Mutating an antibody Fv against a hemerythrin-like protein

The target is a hemerythrin-like domain-containing protein from Magnetovibrio.

Target sequence: MAHEELEWSDKFSTDIVSLDQQHEELIYLSQSLLDTLSDDCAPLPKKQTAFKNLVDHALGHFDYEERIMRNIHYPDYEHHLSEHDDLRKEIGKISESILHGEDVADWKGLVSLVQVWVLRHIVASDTKIREYLRQADMP

Starting Fv, with VH and VL each numbered sequentially: VH: QVQLQQPGAELVKPGASVKLSCKASGYTFTDYFMNWVKQRPGQGLEWIGNVFPGYGFINYNEKFKNKATLTVDTSSSTAYMQLSSLTSDDSAFYYCVRDDSYGFDYWGQGTLVTVSA VL: EIVMTQAAPSVPVTPGESVSISCRSSKSPRFRFPSRDVNWFLQRPGQSPQLLIYRVSNRYSGVPDRFSGSGSETAFTLRTSRVEAEDVGVYYCMQAGVLPLTFGSGTKLELK

Here is the predicted structure of the unmutated complex.
Amino acid sequence: MAHEELEWSDKFSTDIVSLDQQHEELIYLSQSLLDTLSDDCAPLPKKQTAFKNLVDHALGHFDYEERIMRNIHYPDYEHHLSEHDDLRKEIGKISESILHGEDVADWKGLVSLVQVWVLRHIVASDTKIREYLRQADMP
Amino acid sequence: QVQLQQPGAELVKPGASVKLSCKASGYTFTDYFMNWVKQRPGQGLEWIGNVFPGYGFINYNEKFKNKATLTVDTSSSTAYMQLSSLTSDDSAFYYCVRDDSYGFDYWGQGTLVTVSA
Amino acid sequence: EIVMTQAAPSVPVTPGESVSISCRSSKSPRFRFPSRDVNWFLQRPGQSPQLLIYRVSNRYSGVPDRFSGSGSETAFTLRTSRVEAEDVGVYYCMQAGVLPLTFGSGTKLELK
């Protein structure tokens, strides 16, 4: 019954505004998808559109964040890349299930992935970029 | 309105150095990588390097590592590129370019460097 | 270093034609998932390059919908349908997946 809305917080900042803007949009699109999936009246095309919007943004965000991490010589780059690749793989599996129709689509798996994905990627993993930047800026 | 303002031309002698400027406006200078690109007249594009003004990260194309030096002045929102030991091969347009999530979305108009005795 | 190859140095066109411009990378920037960090630019005579397509297939803001991009792994294509006179210029692809960033040699679109 009770569920928590996904909202941006300044404590999620990477200290890189262009990444933060992408994270804000990712949170918005994630919440939009979760709202659509919880609406009993939502038709399949609406669910598919919400999913496509989130996936397109997420894949673009992964590419941009990886470019940033390379350009700043981020020491934990390989681990972060592995997290992105795991997410790309899960996205692919869910996308394929959705292609096979409403009765095969793993909507429950999608809800779980989005909730875990947003929390772990933005809150726990990406904020470590901020820690690195602050150490690199020290005199 | 994002703008990258560059001087139009620089005339320099062989063996000298030149320092090219790129003044940014319409966005927060320290939040995005600034890139430099070389283009000889009538030829293609070469990436020289970039800088992240907020934290001072710098990357160079190995081809230009001993030719170009990238610096920034955050108080004036200006990126600089110094080219040293100039030869006729350095005669080219030099662009500054902002890199954001869309890639190279805003380009300066370019500075034509002419190396002539 | 990733070499971006545009095999055609020029493509003559008649207004109203559809045209495709090819770009090939010497290798994928990554082994597990091919990088899609490939962009297309148009440089009109006397102007700076302008971004047309980012991440292989996405039109940048203000770019006409007659432009489209496609591709995967190492082969990329820019297509423009119903060519207009303002589309004349040199088209460059660029990969941003690994350092150094590298451009294709350019393909000039010119009127017959």
């Amino acid at each position: 019954m009770a569920h928590e809305e996904l909202e941006w917080s300044d404590k999620f900042s990477t200290d890189i505004v262009s990444l933060d803007q992408q994270h804000e949009e990712l949170i918005y699109l994630s919440q939009s998808l979760l709202d659509t999936l919880s609406d009993d009246c939502a038709p399949l095309p609406k669910k598919q559109t919400a999913f496509k919007n989130l996936v397109d943004h997420a894949l673009g965000h992964f590419d941009y964040e990886e470019r940033i991490m390379r350009n700043i010589h981020y020491p934990d780059y390989e681990h972060h890349l592995s997290e992105h690749d795991d997410l790309r793989k899960e996205i692919g599996k869910i996308s394929e299930s959705i292609l096979h129709g409403e009765d095969v689509a793993d909507w429950k798996g999608l809800v779980s992935l989005v909730q875990v994905w947003v929390l772990r990627h933005i809150v726990a993993s990406d904020t470590k970029i901020r820690e690195y930047l602050r150490q690199a800026d020290m005199p | 309105q994002v703008q990258l303002q560059q001087p139009g031309a620089e005339l320099v002698k062989p063996g000298a150095s030149v320092k090219l400027s790129c003044k940014a406006s319409g966005y927060t200078f320290t939040d995005y990588f600034m890139n430099w690109v070389k283009q000889r007249p009538g030829q293609g594009l070469e990436w020289i390097g970039n800088v992240f003004p907020g934290y001072g990260f710098i990357n160079y194309n190995e081809k230009f590592k001993n030719k170009a030096t990238l610096t920034v002045d955050t108080s004036s929102s200006t990126a600089y590129m110094q080219l040293s030991s100039l030869t006729s091969d350095d005669s080219a347009f030099y662009y500054c370019v902002r890199d954001d999530s869309y890639g190279f979305d805003y380009w300066g108009q370019g500075t034509l460097v002419t190396v002539s005795a | 270093e990733i070499v971006m190859t545009q095999a055609a140095p020029s493509v003559p066109v008649t207004p109203g034609e559809s045209v495709s411009i090819s770009c090939r990378s010497s290798k994928s920037p990554r082994f597990r998932f091919p990088s899609r960090d490939v962009n297309w630019f148009l440089q009109r005579p006397g102007q700076s390059p302008q971004l047309l397509i980012y991440r292989v297939s996405n039109r940048y803001s203000g770019v006409p919908d007659r432009f489209s991009g496609s591709g995967s792994e190492t082969a990329f294509t820019l297509r423009t349908s119903r060519v207009e006179a303002e589309d004349v210029g040199v088209y460059y692809c660029m990969q941003a997946g690994v350092l150094p960033l590298t451009f294709g040699s350019g393909t000039k679109l010119e009127l017959k």

Every structure and every effect on binding described here is a computed prediction, not a measurement.

What happens when VH Phe33→Trp, VH Tyr55→Met, VL Arg55→Glu and VL Gly97→Lys enter the starting design together? VH Phe33 rests on target Ile68, Asn71 and Ile72, and VH Tyr55 on target Leu133 and Asp137. VL Arg55 lies against target Gly60 and pairs with Asp63, while the VL Gly97 backbone hydrogen-bonds to target Arg70.

Prediction: The calculation strongly disfavors this mutant and finds no reliable pose. Placing an acid near target Asp63 and a base near Arg70 could cause repulsion, but no mutation can be singled out. The starting design remains the incumbent, the best so far.

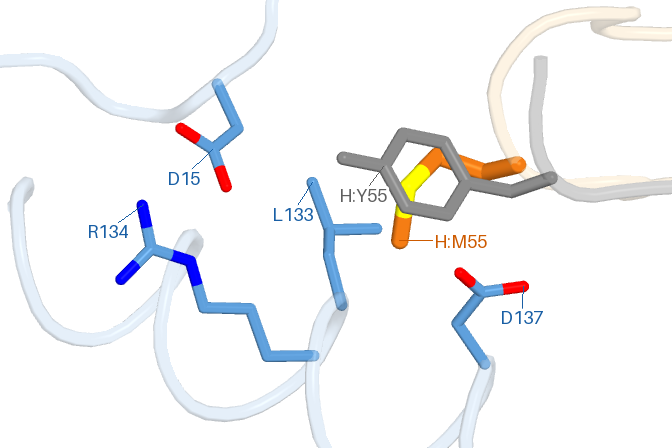
VH Tyr55→Met overlaid on the earlier pose near target Asp15, Leu133, Arg134 and Asp137, with the old side chain gray, the new one orange and target residues blue. In every panel, a dashed line is a polar contact in that particular model; some don't hold up in repeat predictions, and the text doesn't count them.

How does VH Ser101→Arg fare? This small CDR-H3 residue sits against target Tyr64.

Prediction: The mutant is expected to be a much stronger binder and becomes the incumbent. VH Arg101 reaches target Gln22 and His57, hydrogen-bonding to the latter, so its length probably engages surface that serine cannot. Other contacts adjust too: VH Tyr55 trades target Asp137 for a hydrogen bond to the Asp15 backbone, VH Asn50 loses its bond to target Asn71, and VL Arg55 gains contact with target Leu59.

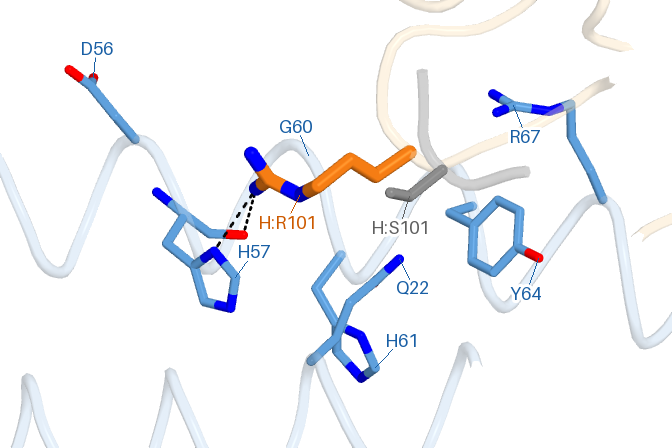
VH Ser101→Arg among target Gln22, His57, Tyr64 and their neighbors.

What does VL Asp37→Glu do? This CDR-L1 aspartate forms a salt bridge with target Arg67 while lying near the like charge of target Asp63.

Prediction: The mutation is predicted to diminish binding sharply and is dropped. Glutamate keeps the salt bridge but presses against target Asp63, while VL Arg30 loses its pairing with target Glu66 and VL Arg55 leaves target Leu59. The longer acid may crowd this charged patch and unsettle nearby contacts.

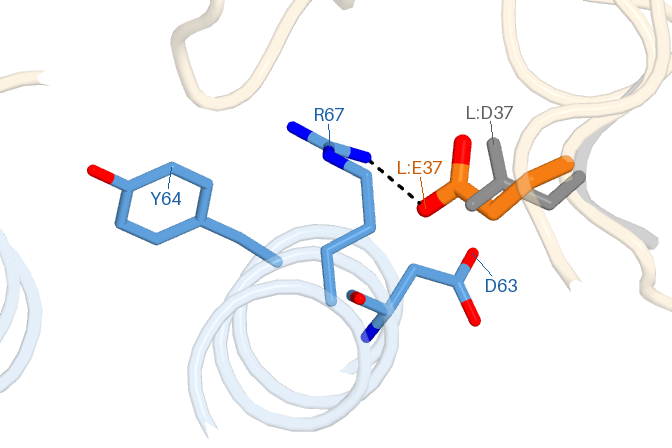
VL Asp37→Glu beside target Asp63, Tyr64 and Arg67.

What follows from VH Phe57→Leu? The CDR-H2 ring lies across target Ile72 and Leu133.

Prediction: The mutant is expected to be a weaker binder, so the incumbent stands. Leucine still touches target Ile72 but no longer Leu133, and renewed contact between VH Tyr55 and target Asp137 does not compensate. A broad ring seems to span this hydrophobic patch better than a smaller, branched side chain.

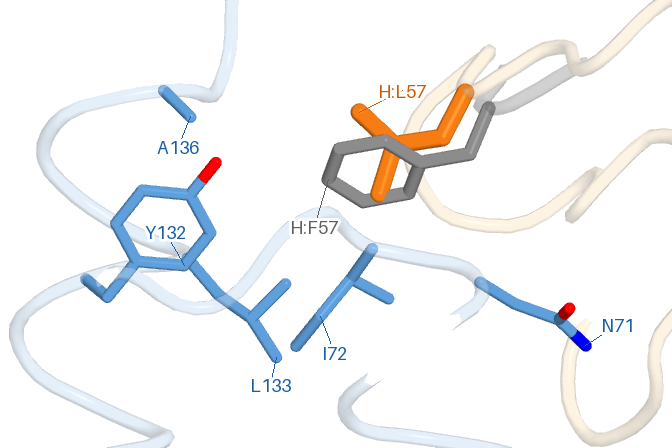
VH Phe57→Leu near target Ile72, Tyr132, Leu133 and Ala136.

What is the effect of VL Arg36→Gln? This CDR-L1 arginine only grazes target Asp63.

Prediction: Computed binding is essentially unchanged, and the mutation is not adopted. Glutamine makes no lasting target contact, which suggests that the arginine contributes little despite the acid nearby.

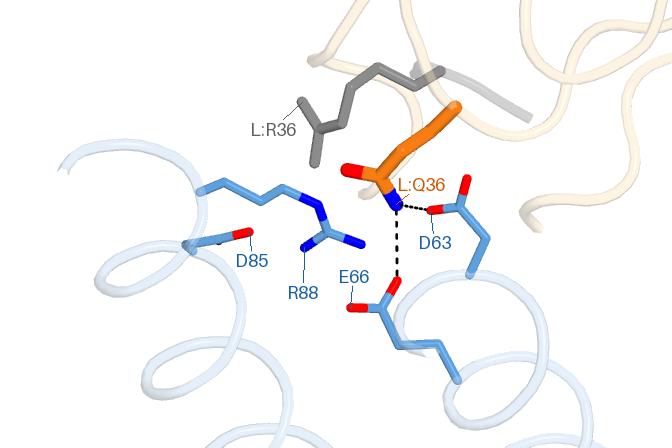
VL Arg36→Gln with target Asp63, Glu66, Asp85 and Arg88.

How do VH Asp99→Glu, VH Arg101→Asp, VL Asp37→Asn and VL Ala96→Arg act together? VH Asp99 and VL Asp37 both pair with target Arg67, VH Arg101 contacts target Gln22 and His57, and the VL Ala96 backbone hydrogen-bonds to target Arg70.

Prediction: The combination is heavily disfavored by the calculation and is discarded. The pose shifts, and VH Asp101 lies against target Ser18, Gln21 and Gln22, away from His57. VH Glu99 retains the bridge to target Arg67, but VL Asn37 bonds to the target Gly60 backbone instead, and VL Arg96 brings a positive charge close to target Arg67. A poorer charge balance there is plausible, though the mutations' separate effects are unknown.

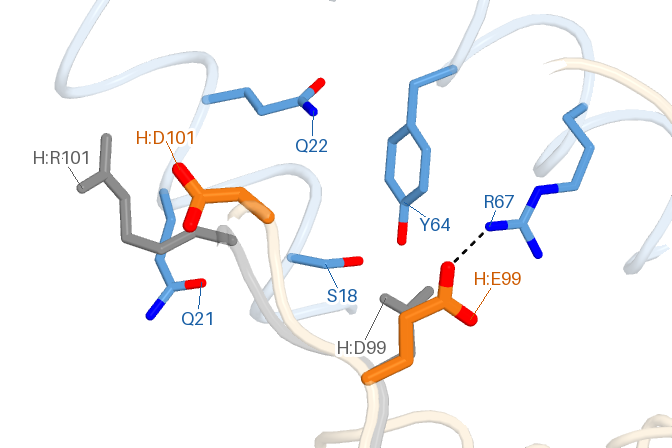
VH Arg101→Asp and VH Asp99→Glu near target Ser18, Gln21, Gln22, Tyr64 and Arg67, with the old binder overlaid on the new pose.

What comes of VH Tyr55→Ala, VH Asp100→Leu, VL Arg36→Gln and VL Leu99→Gln? VH Tyr55 touches target Leu133 and bonds to the Asp15 backbone, and VH Asp100 bonds through its own backbone to target Arg67. VL Arg36 skims target Asp63, and VL Leu99 leans on target Arg70.

Prediction: Much weaker binding is expected, with no dependable pose, and the incumbent stays. Since VL Arg36→Gln is neutral alone, the cause probably lies among the others. Alanine, for instance, has neither the ring nor the hydroxyl of VH Tyr55.

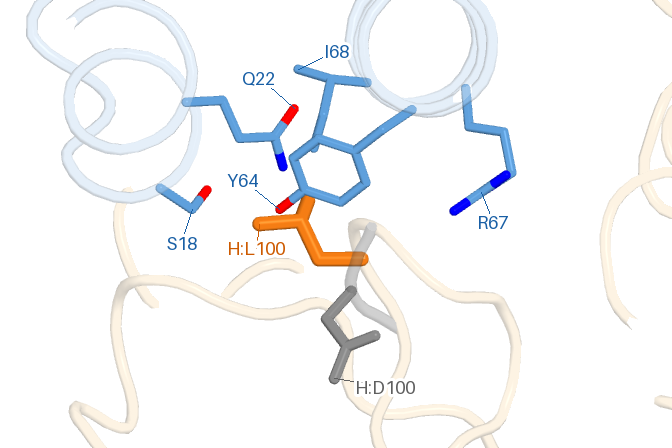
VH Asp100→Leu overlaid on the earlier pose near target Ser18, Gln22, Tyr64, Arg67 and Ile68.

Where does VL Arg55→Lys lead? In the incumbent, this CDR-L2 arginine lies along target Leu59, Gly60 and Asp63.

Prediction: The calculation disfavors lysine, so arginine stays. Lysine forms a salt bridge with target Asp63 but gives up Leu59 and Gly60. Covering the helix with arginine's broad, flat end may matter more here than the charge pair alone.

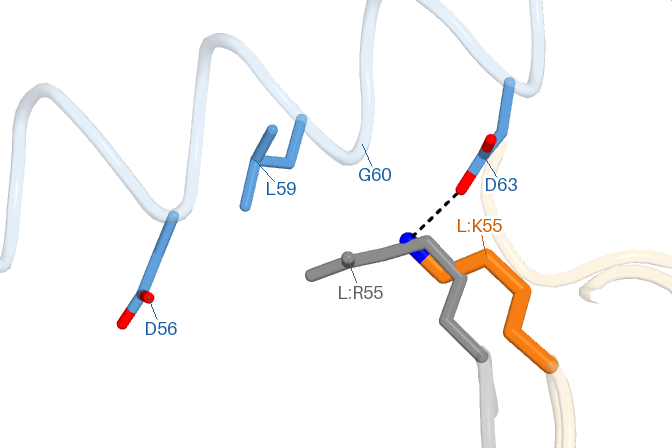
VL Arg55→Lys alongside target Asp56, Leu59, Gly60 and Asp63.

What happens with VH Phe52→Leu, VH Arg101→Pro, VL Arg32→Ser and VL Leu99→Asn? VH Phe52 touches target Ile16, and VH Arg101 reaches target Gln22 and His57. VL Arg32 brushes target Ser82 and Asp85, while VL Leu99 rests on target Arg70.

Prediction: This set is predicted to boost binding, and the mutant becomes the incumbent with all four mutations. VL Ser32 hydrogen-bonds to target Asp85, VL Asn99 bonds to target Arg70 and Asn71, and VH Asn59 adds a bond to target Asn71. VH Pro101 fits against target Gln22 and Tyr64, while VH Leu52 only grazes target Ile72. The new polar contacts and a stiffer CDR-H3 may help, but the credit belongs to the group. Evidently the bond to target His57 is dispensable in this setting.

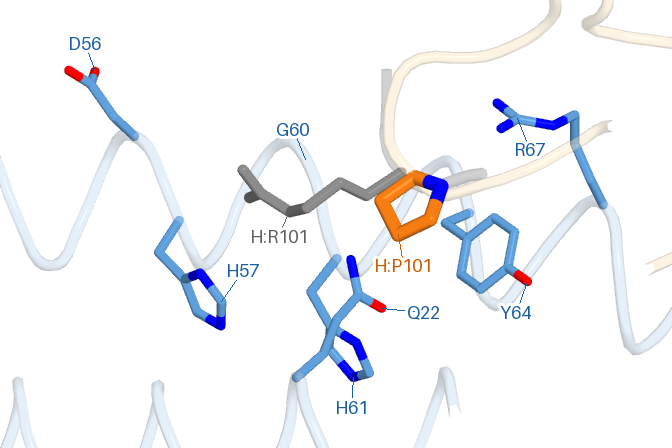
VH Arg101→Pro among target Gln22, His57, Tyr64 and their neighbors.

How does the Fv respond to VH Asp31→Ser, VH Tyr32→Gly, VH Gly103→Ala and VL Arg30→Thr? VH Asp31 contacts target Val17 and Ser18, VH Tyr32 covers target Ser18, and VH Gly103 scarcely meets target Arg67. VL Arg30 lies on target Leu81 and pairs with Asp85, close to Arg88.

Prediction: The mutant is expected to be a far weaker binder and is set aside. VH Ser31 keeps its target partners and VH Ala103 remains marginal, but VH Gly32 makes only faint contact and VL Thr30 has no stable partner. VH Asp100 also loses its bond to target Arg67, and VL Phe33 leaves target Asp85 and Lys89. Removing large side chains from both CDR1 loops may loosen the whole fit.

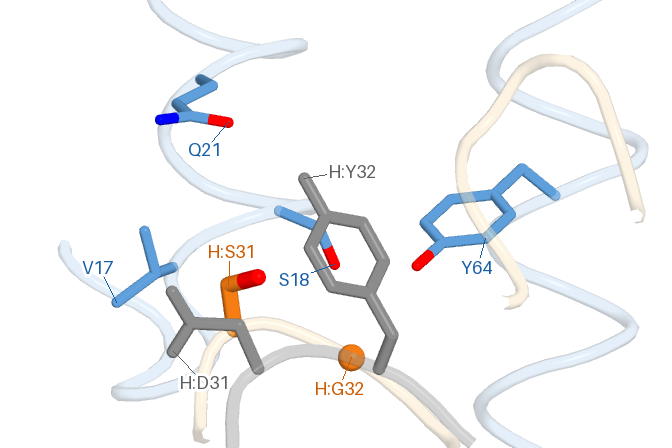
VH Asp31→Ser and VH Tyr32→Gly near target Val17, Ser18, Gln21 and Tyr64.

What about VH Asn50→Leu, VH Asp100→Tyr, VL Ala96→Asn and VL Asn99→Tyr? VH Asn50 lightly touches target Asn71. The backbones of VH Asp100 and VL Ala96 bond to target Arg67 and Arg70 respectively, and VL Asn99 bonds to target Arg70 and Asn71.

Prediction: A large drop in binding is computed, and the incumbent is retained. No trustworthy pose emerges, so contacts cannot explain the result, although added bulk in this polar region is a possible cause.

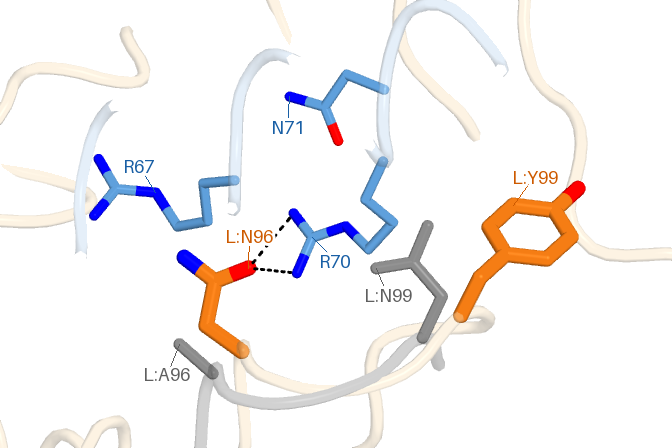
VL Asn99→Tyr and VL Ala96→Asn beside target Arg67, Arg70 and Asn71.

What does VH Asp99→Gln change? This CDR-H3 aspartate makes a salt bridge with target Arg67.

Prediction: Glutamine is predicted to diminish binding and is not kept. It only skims target Tyr64, Arg67 and Asn71, and new contacts from VH Pro101 and VL Asp37 to target Arg67 do not make up the difference. Losing the charge pair is the likely cost.

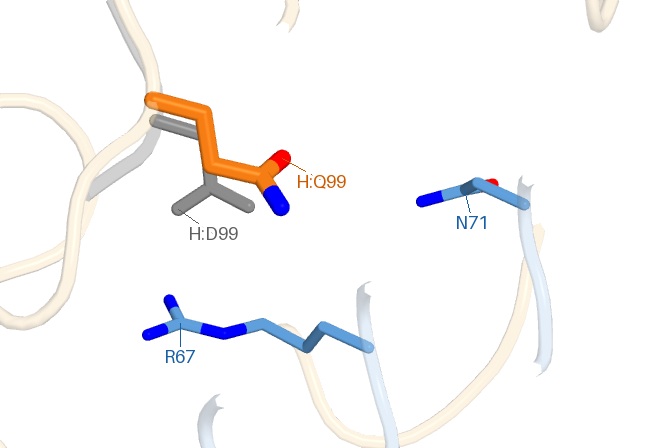
VH Asp99→Gln next to target Arg67 and Asn71.

How does VL Phe33→Tyr compare? This CDR-L1 ring lies on target Asp85, Arg88 and Lys89.

Prediction: The calculation rates the two about equally, and the incumbent keeps phenylalanine. Tyrosine touches the same residues without adding a hydrogen bond, so the shared ring probably does the work.

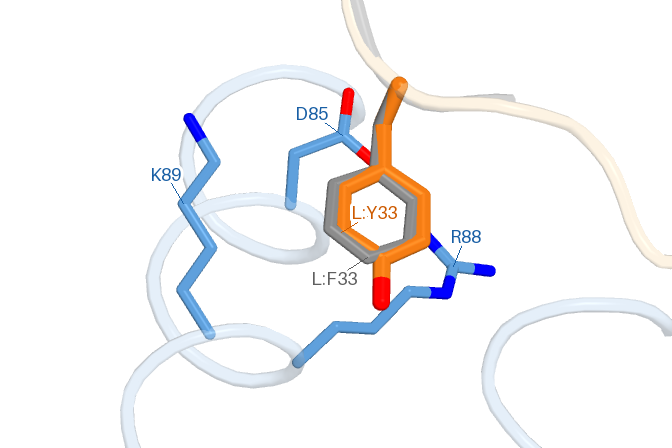
VL Phe33→Tyr beside target Asp85, Arg88 and Lys89.

What results from VH Tyr55→Phe, VH Asn59→Glu, VH Asp100→Ile and VH Gly103→Ser? VH Tyr55 contacts target Asp15 and Leu133, and VH Asn59 hydrogen-bonds to target Asn71 and His73. VH Asp100 makes its backbone bond to target Arg67, which VH Gly103 hardly touches.

Prediction: The calculation strongly disfavors this mutant, which has no convincing pose and is dropped. Phenylalanine lacks tyrosine's hydroxyl, and glutamate cannot donate hydrogen bonds as asparagine does. Either could matter, but neither is tested alone.

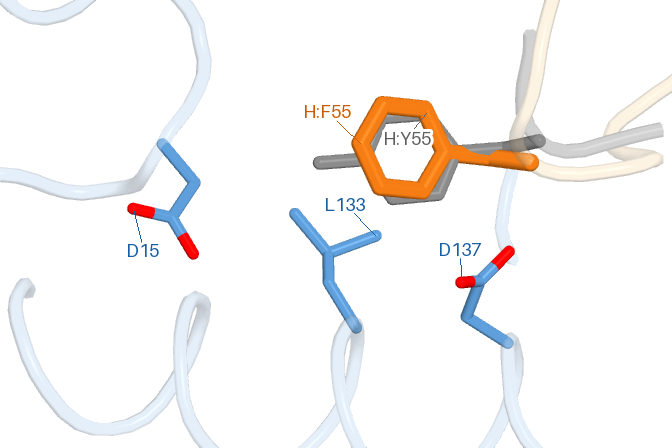
VH Tyr55→Phe near target Asp15, Leu133 and Asp137.

How do VH Asp99→Glu, VL Arg30→Lys, VL Ala96→Arg and VL Asn99→Tyr fare together? VH Asp99 pairs with target Arg67 and VL Arg30 with target Asp85. The VL Ala96 backbone bonds to target Arg70, and VL Asn99 to target Arg70 and Asn71.

Prediction: These mutations are predicted to diminish binding greatly, and none is carried forward. With no credible pose, the reason is uncertain. An added positive charge and a bulky ring may sit poorly beside the target's arginines.

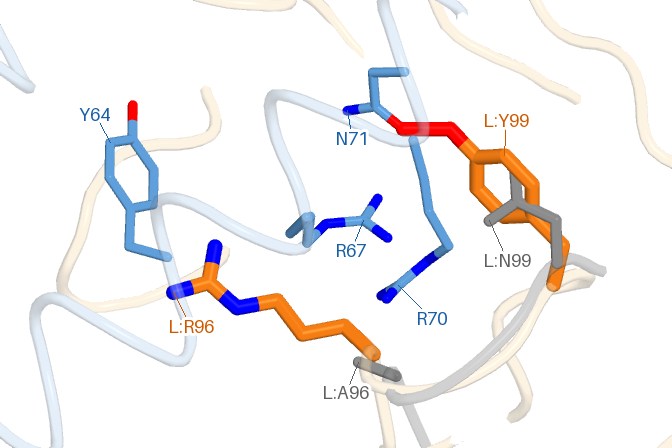
VL Ala96→Arg and VL Asn99→Tyr near target Tyr64, Arg67, Arg70 and Asn71.

The best design overall differs from the start by VH Phe52→Leu, VH Ser101→Pro (by way of arginine), VL Arg32→Ser and VL Leu99→Asn. It is expected to be a much stronger binder than the starting Fv, and its interface is modelled with confidence.

Final Fv: VH: QVQLQQPGAELVKPGASVKLSCKASGYTFTDYFMNWVKQRPGQGLEWIGNVLPGYGFINYNEKFKNKATLTVDTSSSTAYMQLSSLTSDDSAFYYCVRDDPYGFDYWGQGTLVTVSA VL: EIVMTQAAPSVPVTPGESVSISCRSSKSPRFSFPSRDVNWFLQRPGQSPQLLIYRVSNRYSGVPDRFSGSGSETAFTLRTSRVEAEDVGVYYCMQAGVNPLTFGSGTKLELK

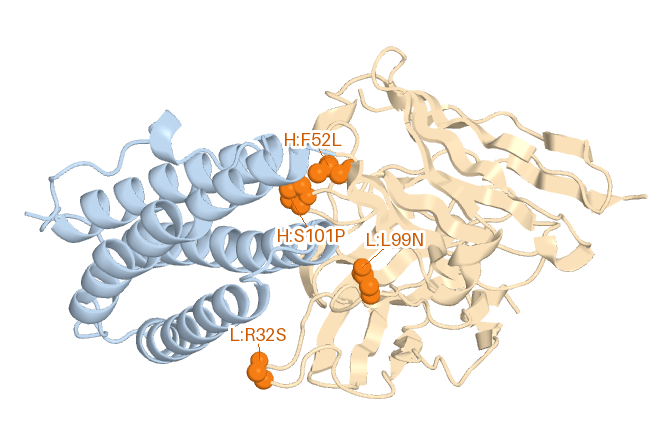
The whole final complex, with the target pale blue, the binder pale orange and side chains that differ from the start as orange spheres.

Against this target, the predictions favor short acids at VH 99 and VL 37 facing target Arg67, and arginine at VL 55 along target Gly60 and Asp63. They favor an aromatic ring at VH 57 across target Ile72 and Leu133, and accept phenylalanine or tyrosine at VL 33. At VH 101 they prefer arginine to serine, and proline serves in the best combination, with both reaching target Gln22. That combination also places small hydrogen-bonding side chains at VL 32 by target Asp85, and at VH 59 and VL 99 around target Asn71. VH Phe33, Tyr32 and Tyr55 and VL Arg30 also carry the modelled interface, though none is tested alone.

The predictions argue against lengthening VL Asp37, neutralizing VH Asp99, shrinking VH Phe57 or replacing VL Arg55 with lysine. With less certainty, since the evidence comes from combined mutations, they also discourage replacing VH Asp100 or adding bulk or positive charge in CDR-L3 near target Arg67 and Arg70.